A glutamate on a helix, flanked by strands and glycine-containing loops, marks the site that a 114-residue nanobody addresses on the DUF4251 domain-containing protein of Christiangramia aestuarii. The structures described here are predictions, and every binding outcome is inferred from them without measurement.

Target sequence: MYRSRFQNFIFKYIFFLSGLLLLNSCGGSKNNMEQEDFNELSQLVESGKFEIENTWAIPLGGGNINLIGNPNSIEIMGDSVEVYLPYFGVRQSGGSYDGEAGIKLKDKIRNLKVDEDPTKGKIDFKFETSQNTENLNFIISLYSNNKARTQVISSQRTSISYDGIISKLEKN

Starting binder: QVQLVESGGGLVQVGGSLRLSCVVSGSVDSPFKMGWYRQAPGKRREMVADIFIGGSTKYAGSVKGRFTISRDNAKKTSYLQMNNVKPEDTGVYYCRLNAGDEYWGQGTQVTVSS

Folding the sequences together gives this model.
């Protein structure tokens, strides 16, 4: 009878000590890592040489589509952008000769707006581009955890969003 | 190689104006971000102004409303228009650019005299 109470006391004491150690180890390093993460994001964006690869397509009507295993990218290199994105939605006007080919272009960035908010750990990266006669607005929200949300607003198709990851562009 | 050449520094009276220029040469066709930093004697180098290739700008609080950054992408040049200068604007002004890598100029001295 005394053994079960003694074992419960020791287990509670060990659990309490373990919990106390975990609480003490996290405070200071967490704040430094969040600031360092934003600084790294800012440095990457400001280099003008990065890519976004998406894991989800989010059509206007809903029904998220998993893109794992489907190559896609938004590549920024200086004043140039190269886009290869699958498209899901409705074409309202115009038409591609190749049917439901996605958003595939290489063009110059126009009207670039970059807004960095270190207090929110967020960078807004907005620009205009085109594909043949289709005008496209890219509205990209970038976060300190390297997550990216891209909204594409089209002159010819219903808008679509993508969830993905920003990383360094290894292309020269 | 990439080279940044600052010019336009010198002596200016309090309340006066000065225009700095930075010309980029070498294998950088379109610098994504260009900027100006300054270092006063015995102080750390600090940001003054930044400009992205699309024209978005950012200023240090101490110069906002007095300084204007601009760029000419065709000439690969950035400009810092310094108006209503104060004694605390004295220092070495460095051109900076980001184009994959970060590059710095040699600096140009600005001295504000009373």
């Amino acid at each position: 009878m005394y053994r079960s109470r003694f074992q419960n006391f020791i287990f509670k004491y060990i659990f309490f000590l373990s919990g106390l150690l975990l609480l003490n180890s996290c405070g200071g390093s967490k704040n430094n890592m969040e600031q360092e993460d934003f600084n790294e994001l800012s440095q990457l964006v400001e280099s003008g040489k990065f890519e976004i690869e998406n894991t989800w397509a989010i059509p206007l009507g809903g029904g998220n589509i998993n893109l794992i295993g489907n190559p896609n990218s938004i590549e920024i290199m200086g004043d140039s952008v190269e886009v290869y994105l699958p498209y899901f939605g409705v074409r309202q006007s115009g038409g591609s000769y190749d049917g439901e080919a996605g958003i595939k272009l290489k063009d110059k960035i126009r009207n670039l707006k970059v807004d960095e908010d270190p207090t929110k750990g967020k960078i807004d990266f907005k620009f205009e581009t085109s594909q043949n006669t289709e005008n496209l607005n890219f509205i990209i929200s970038l976060y300190s955890n390297n997550k990216a949300r891209t909204q594409v607003i089209s002159s010819q198709r219903t808008s679509i969003s993508y969830d993905g990851i920003i990383s360094k562009l290894e292309k020269n | 190689q990439v080279q940044l050449v600052e010019s336009g520094g010198g002596l200016v009276q309090v309340g006066g104006s000065l225009r700095l220029s930075c010309v980029v040469s070498g294998s950088v066709d379109s610098p994504f971000k260009m900027g100006w930093y300054r270092q006063a004697p015995g102080k750390r180098r600090e940001m003054v102004a930044d400009i992205f290739i699309g024209g978005s700008t950012k200023y240090a609080g101490s110069v906002k409303g007095r300084f204007t950054i601009s760029r000419d992408n065709a000439k690969k040049t950035s400009y810092l228009q310094m108006n209503n200068v104060k004694p605390e604007d004295t220092g070495v002004y460095y051109c900076r650019l980001n184009a994959g890598d970060e590059y710095w100029g040699q600096g140009t001295q600005v001295t504000v005299s009373s």

Numbering runs sequentially along each chain and follows no antibody scheme. The glutamate is target E46, which forms a salt bridge with binder K33 and packs against binder F32 and F52. Binder I53 rests on target D79, binder S56 hydrogen-bonds to the backbone of target V114, and binder G100 pairs backbone to backbone with target S47. Every edit is made in the binder, on the current lead.

In round 1, if F32Y is made, the binder is predicted to bind the target far worse. F32, in CDR1, packs against target E46, S47, G48, G78, L112 and F125, whereas the tyrosine variant finds no reliable pose. A patch formed largely by glycines and hydrophobic side chains probably has little room for an added hydroxyl. F32 stays.

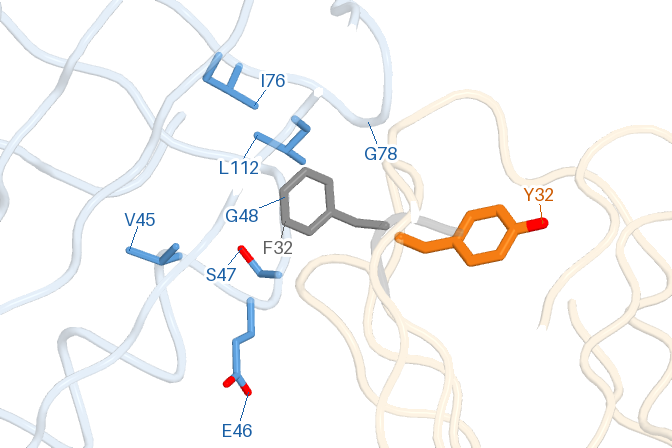
F32Y laid onto the earlier pose near target G48, G78 and L112, with the old side chain gray, the new one orange and target residues blue. In every panel, a dashed line is a polar contact in that particular model; the text goes by what most predictions agree on, which may be fewer bonds.

In round 2, the binder carrying K33A is predicted to outperform the current lead. This CDR1 edit gives up the salt bridge to target E46, which alanine only grazes. In exchange, binder K58 forms a salt bridge with E46 and a hydrogen bond to target S42, and binder S56 packs on target V114. Removing the long lysine may let CDR2 settle against the target while E46 takes a different partner. K33A is carried forward.

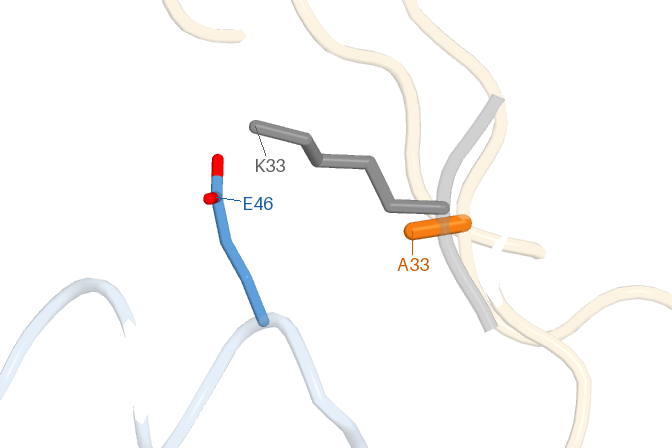
K33A beside target E46.

In round 3, if F32W is made, predicted binding is likely to be far poorer. The phenylalanine's contacts with target E46, G48, G78, L112 and F125 give way to a complex that cannot be modelled with confidence. Tryptophan is aromatic but considerably larger, so the result suggests a tight limit on ring size. The edit is dropped.

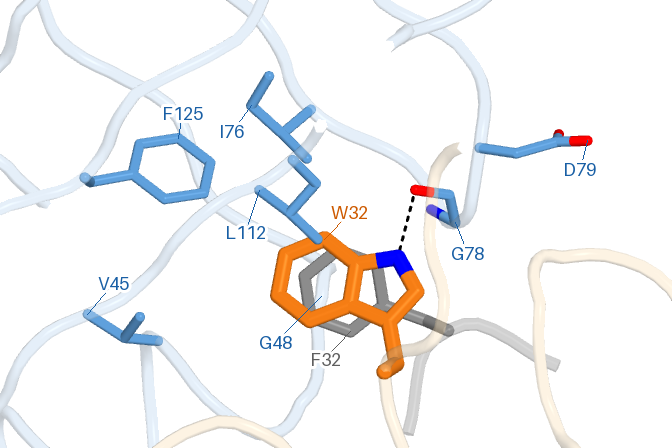
F32W among target G48, G78, L112 and F125.

In round 4, according to the prediction, N98T makes the binder about as good at holding the target as before. N98, in CDR3, hydrogen-bonds to the backbone of target E46 and packs on E46 and S47. Threonine loses the packing but keeps the hydrogen bond, so another small polar residue seems sufficient. The current lead retains N98.

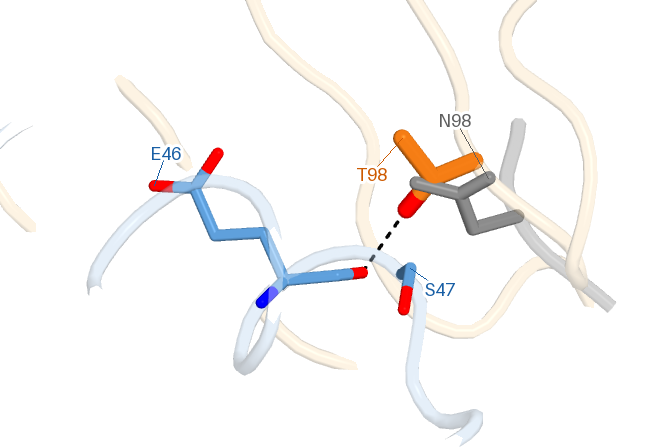
N98T beside target E46 and S47.

In round 5, put simply, G54V makes the modelled binder stick far less tightly. G54, in CDR2, only brushes target L112, and with valine there is no dependable pose. The branched side chain may crowd the target, or the loop may need a backbone conformation that glycine adopts more easily. G54 is kept.

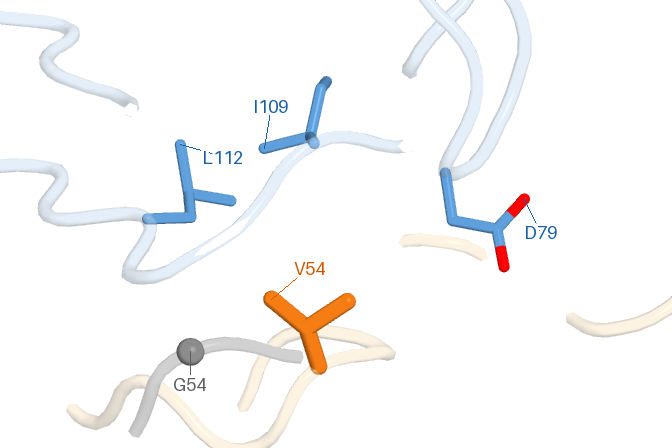
G54V near target D79, I109 and L112.

In round 6, N98K is expected to lower affinity sharply. The asparagine's hydrogen bond to the backbone of target E46 and its packing on E46 and S47 have no credible replacement, as the variant's placement is uncertain. A nearby glutamate is evidently no guarantee that a lysine will help, and the longer side chain may fit poorly in this lead. The edit is discarded.

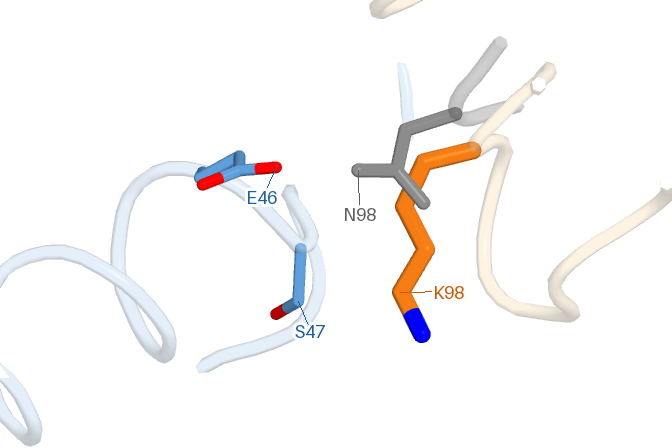
N98K near target E46 and S47.

In round 7, if F52T is made, the binder is predicted to bind far worse. F52, in CDR2, lies against target E46 and V114, bridging the helix and a strand, and the threonine variant does not dock convincingly. A short polar side chain probably cannot cover the same surface. F52 remains.

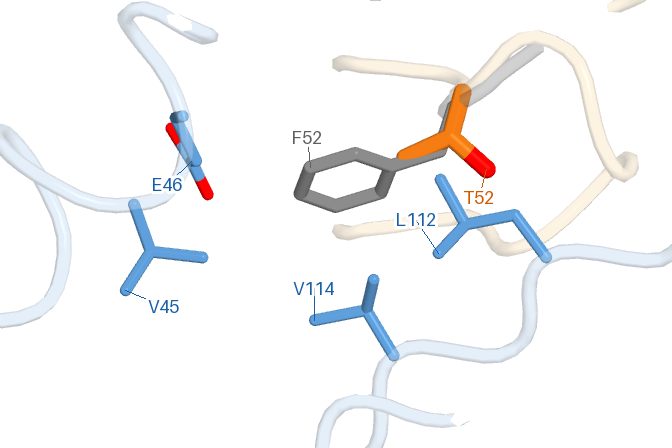
F52T near target V45, E46, L112 and V114.

In round 8, the binder carrying F32Y, now alongside A33, is predicted to fall far short of the current lead. Phenylalanine still packs on target E46, G48, G78, L112 and F125, and tyrosine again yields no reliable pose. Shortening the neighboring side chain apparently does nothing to accommodate the hydroxyl, and the edit is set aside.

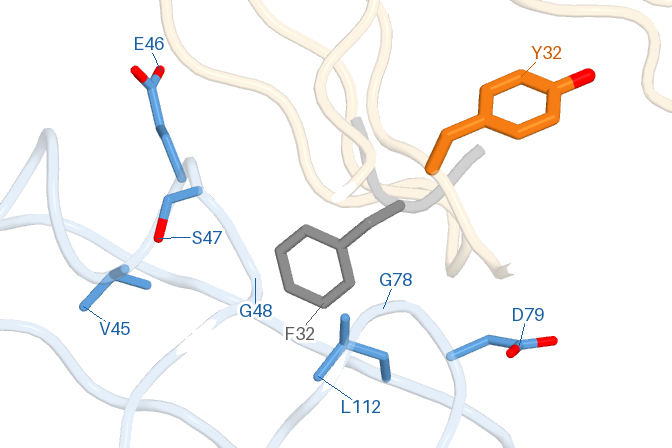
F32Y laid onto the earlier pose near target E46, G48, G78 and L112.

In round 9, if F52L is made, predicted binding is likely to be much poorer. Leucine preserves the hydrophobic character of the residue covering target E46 and V114, yet no trustworthy complex emerges. Taken with the threonine result, this suggests that the reach and flat face of the ring matter. The current lead is unchanged.

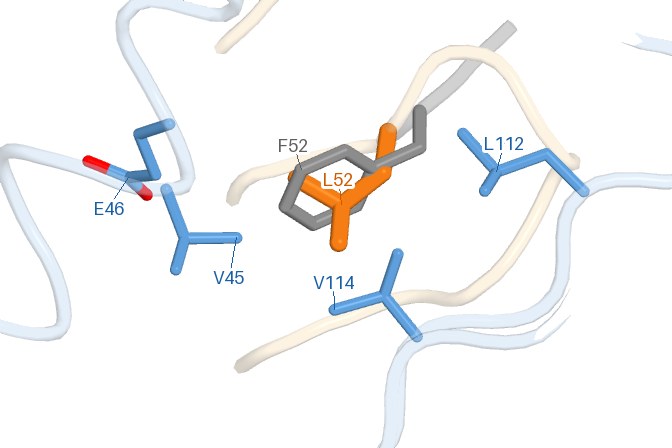
F52L laid onto the earlier pose near target V45, E46 and V114.

In round 10, according to the prediction, N98R makes the binder far worse at holding the target. Where asparagine contacts target E46 and S47, arginine leaves the binder without a settled pose. As with lysine, a long cationic side chain seems hard to accommodate in CDR3 as it currently stands. N98 stays.

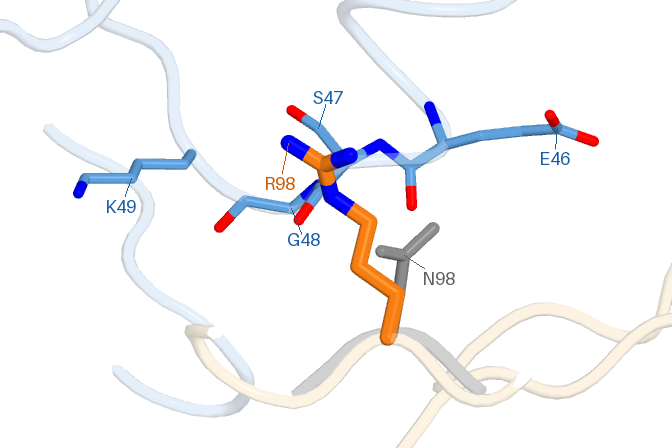
N98R laid onto the earlier pose near target E46, S47 and K49.

In round 11, put simply, K58Y makes the modelled binder stick much less tightly. K58, in CDR2, hydrogen-bonds to target S42, forms salt bridges with target E46 and E116, and packs on E116. The tyrosine variant cannot be placed with confidence, plausibly because it removes the positive charge between these glutamates. K58 is retained.

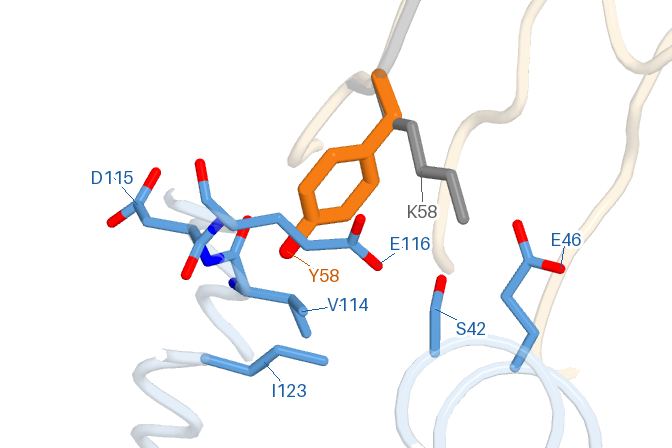
K58Y laid onto the earlier pose near target S42, E46 and E116.

In round 12, A99N is expected to raise affinity. A99, in CDR3, has no persistent contact with the target, whereas N99 hydrogen-bonds through its backbone to target K49. Binder N98 also gains a hydrogen bond to the backbone of target Q43. Neither bond uses the new side chain, so the benefit may come from how the loop is positioned. A99N joins the current lead.

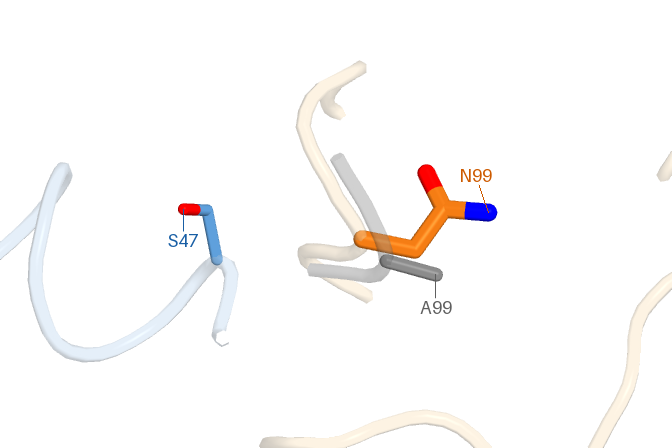
A99N near target S47, with the old binder laid onto the new pose.

In round 13, if S30I is made, the binder is predicted to bind better. Neither serine nor isoleucine at this CDR1 position touches the target consistently, so the contacts do not explain the gain. An effect on the loop that presents F32 is possible but unproven. S30I is carried forward.

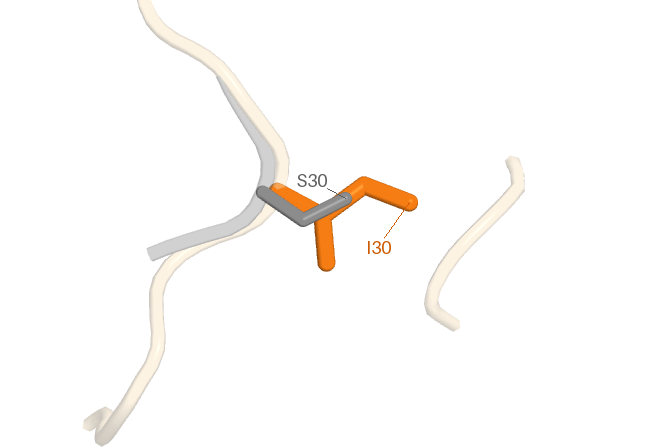
S30I, with no target residue close enough to be drawn.

In round 14, the binder carrying V28I is predicted to underperform the current lead by a wide margin. V28, in CDR1, has no lasting target contact, while isoleucine grazes target D79 and the pose shifts. Binder S27 and D29 gain backbone hydrogen bonds to target K108 and D79, respectively, but D29 also brings its negative charge close to D79.

Binder A33 loses its packing on target E46, and binder F52 its packing on target V45. Although binder D50 moves away from the like charge of E46, the new contacts seem a poor exchange for the original seating on the helix. V28 stays.

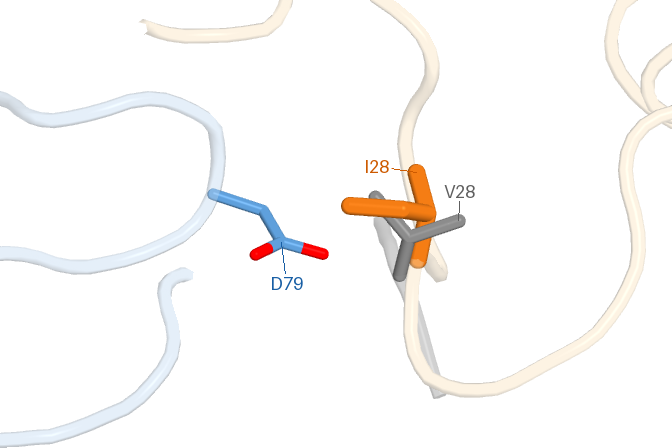
V28I beside target D79, with the old binder laid onto the new pose.

In round 15, if F52T is made in the current lead, predicted binding is likely to be far poorer. F52 now packs on target V45 as well as E46 and V114, and threonine again gives no dependable pose. The edits gained since round 7 do not appear to make the ring dispensable, so it is kept.

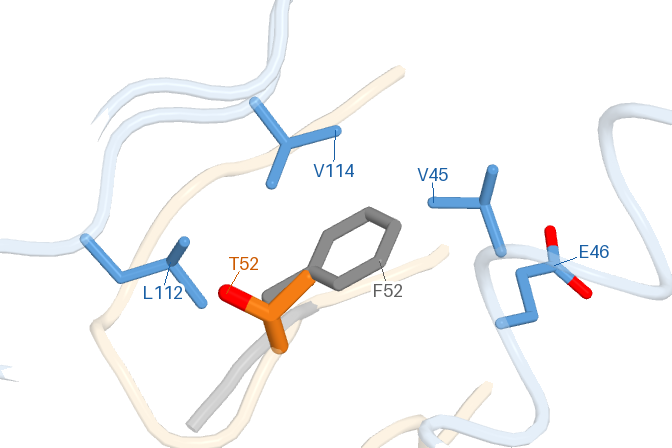
F52T laid onto the earlier pose near target V45, E46 and V114.

In round 16, according to the prediction, N98R leaves the binder about equally able to hold the target. N98 here hydrogen-bonds to the backbone of target Q43 and packs on target S47; arginine hydrogen-bonds to Q43 and packs on E46 and S47. Binder F32 regains contact with E46 as A33 loses it, and binder G100 recovers its backbone bond with S47. The contrast with round 10 suggests that A99N, S30I or both make arginine tolerable. With no clear gain, N98 is retained.

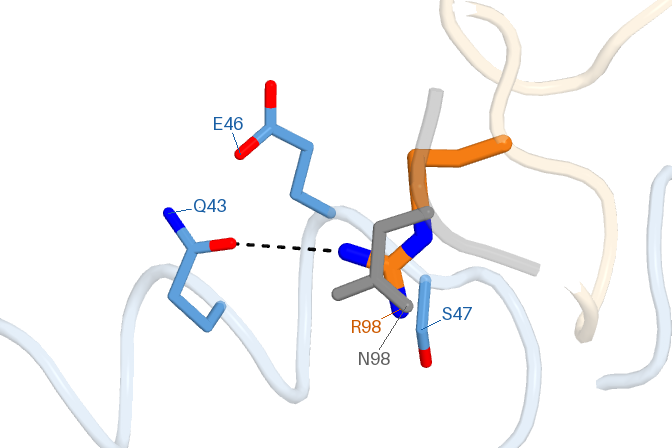
N98R beside target Q43, E46 and S47.

In round 17, put simply, S56E makes the modelled binder stick far less tightly. S56, in CDR2, packs on target V114 and hydrogen-bonds to its backbone, and the glutamate variant has no reliable pose. Glutamate is longer and cannot donate a hydrogen bond as the serine hydroxyl can, and its charge may be unwelcome near target D115. The edit is dropped.

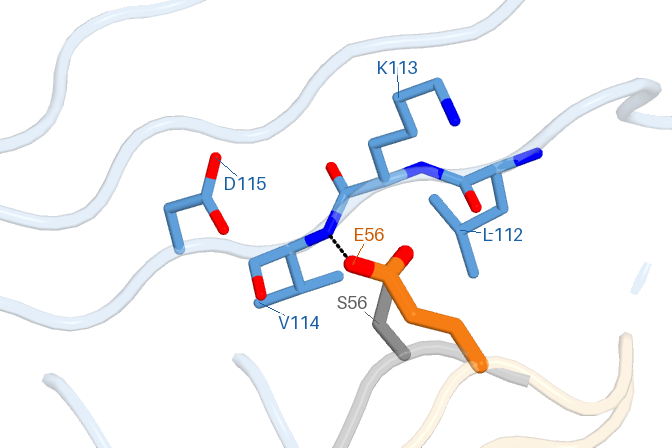
S56E near target K113, V114 and D115.

The best design overall carries K33A, A99N and S30I. It is predicted to bind far better than the starting binder, although its interface is modelled with only moderate confidence.

Final binder: QVQLVESGGGLVQVGGSLRLSCVVSGSVDIPFAMGWYRQAPGKRREMVADIFIGGSTKYAGSVKGRFTISRDNAKKTSYLQMNNVKPEDTGVYYCRLNNGDEYWGQGTQVTVSS

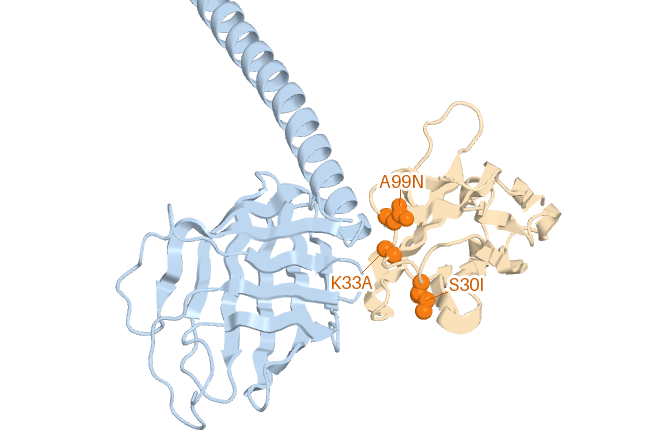
The whole final complex, with the target pale blue, the binder pale orange and side chains that differ from the start shown as orange spheres.

The predictions favor phenylalanine at binder position 32, against target G48, G78, L112 and F125, and at position 52, across target V45, E46 and V114. They favor a small residue at 33, with target E46 paired instead with binder K58 and R96, which may also offset the nearby binder D50. K58 additionally reaches target S42 and E116. Serine suits position 56, against the backbone of target V114, and a small polar residue suits 98, against the helix. Asparagine at 99 and isoleucine at 30 are preferred, though neither has a steady target contact in the final model.

The predictions disfavor larger rings at 32, smaller side chains at 52, loss of the positive charge at 58, glutamate at 56, and added bulk at 28 or 54. Long cationic residues at 98 are at best neutral, and their tolerance appears to depend on the rest of the binder.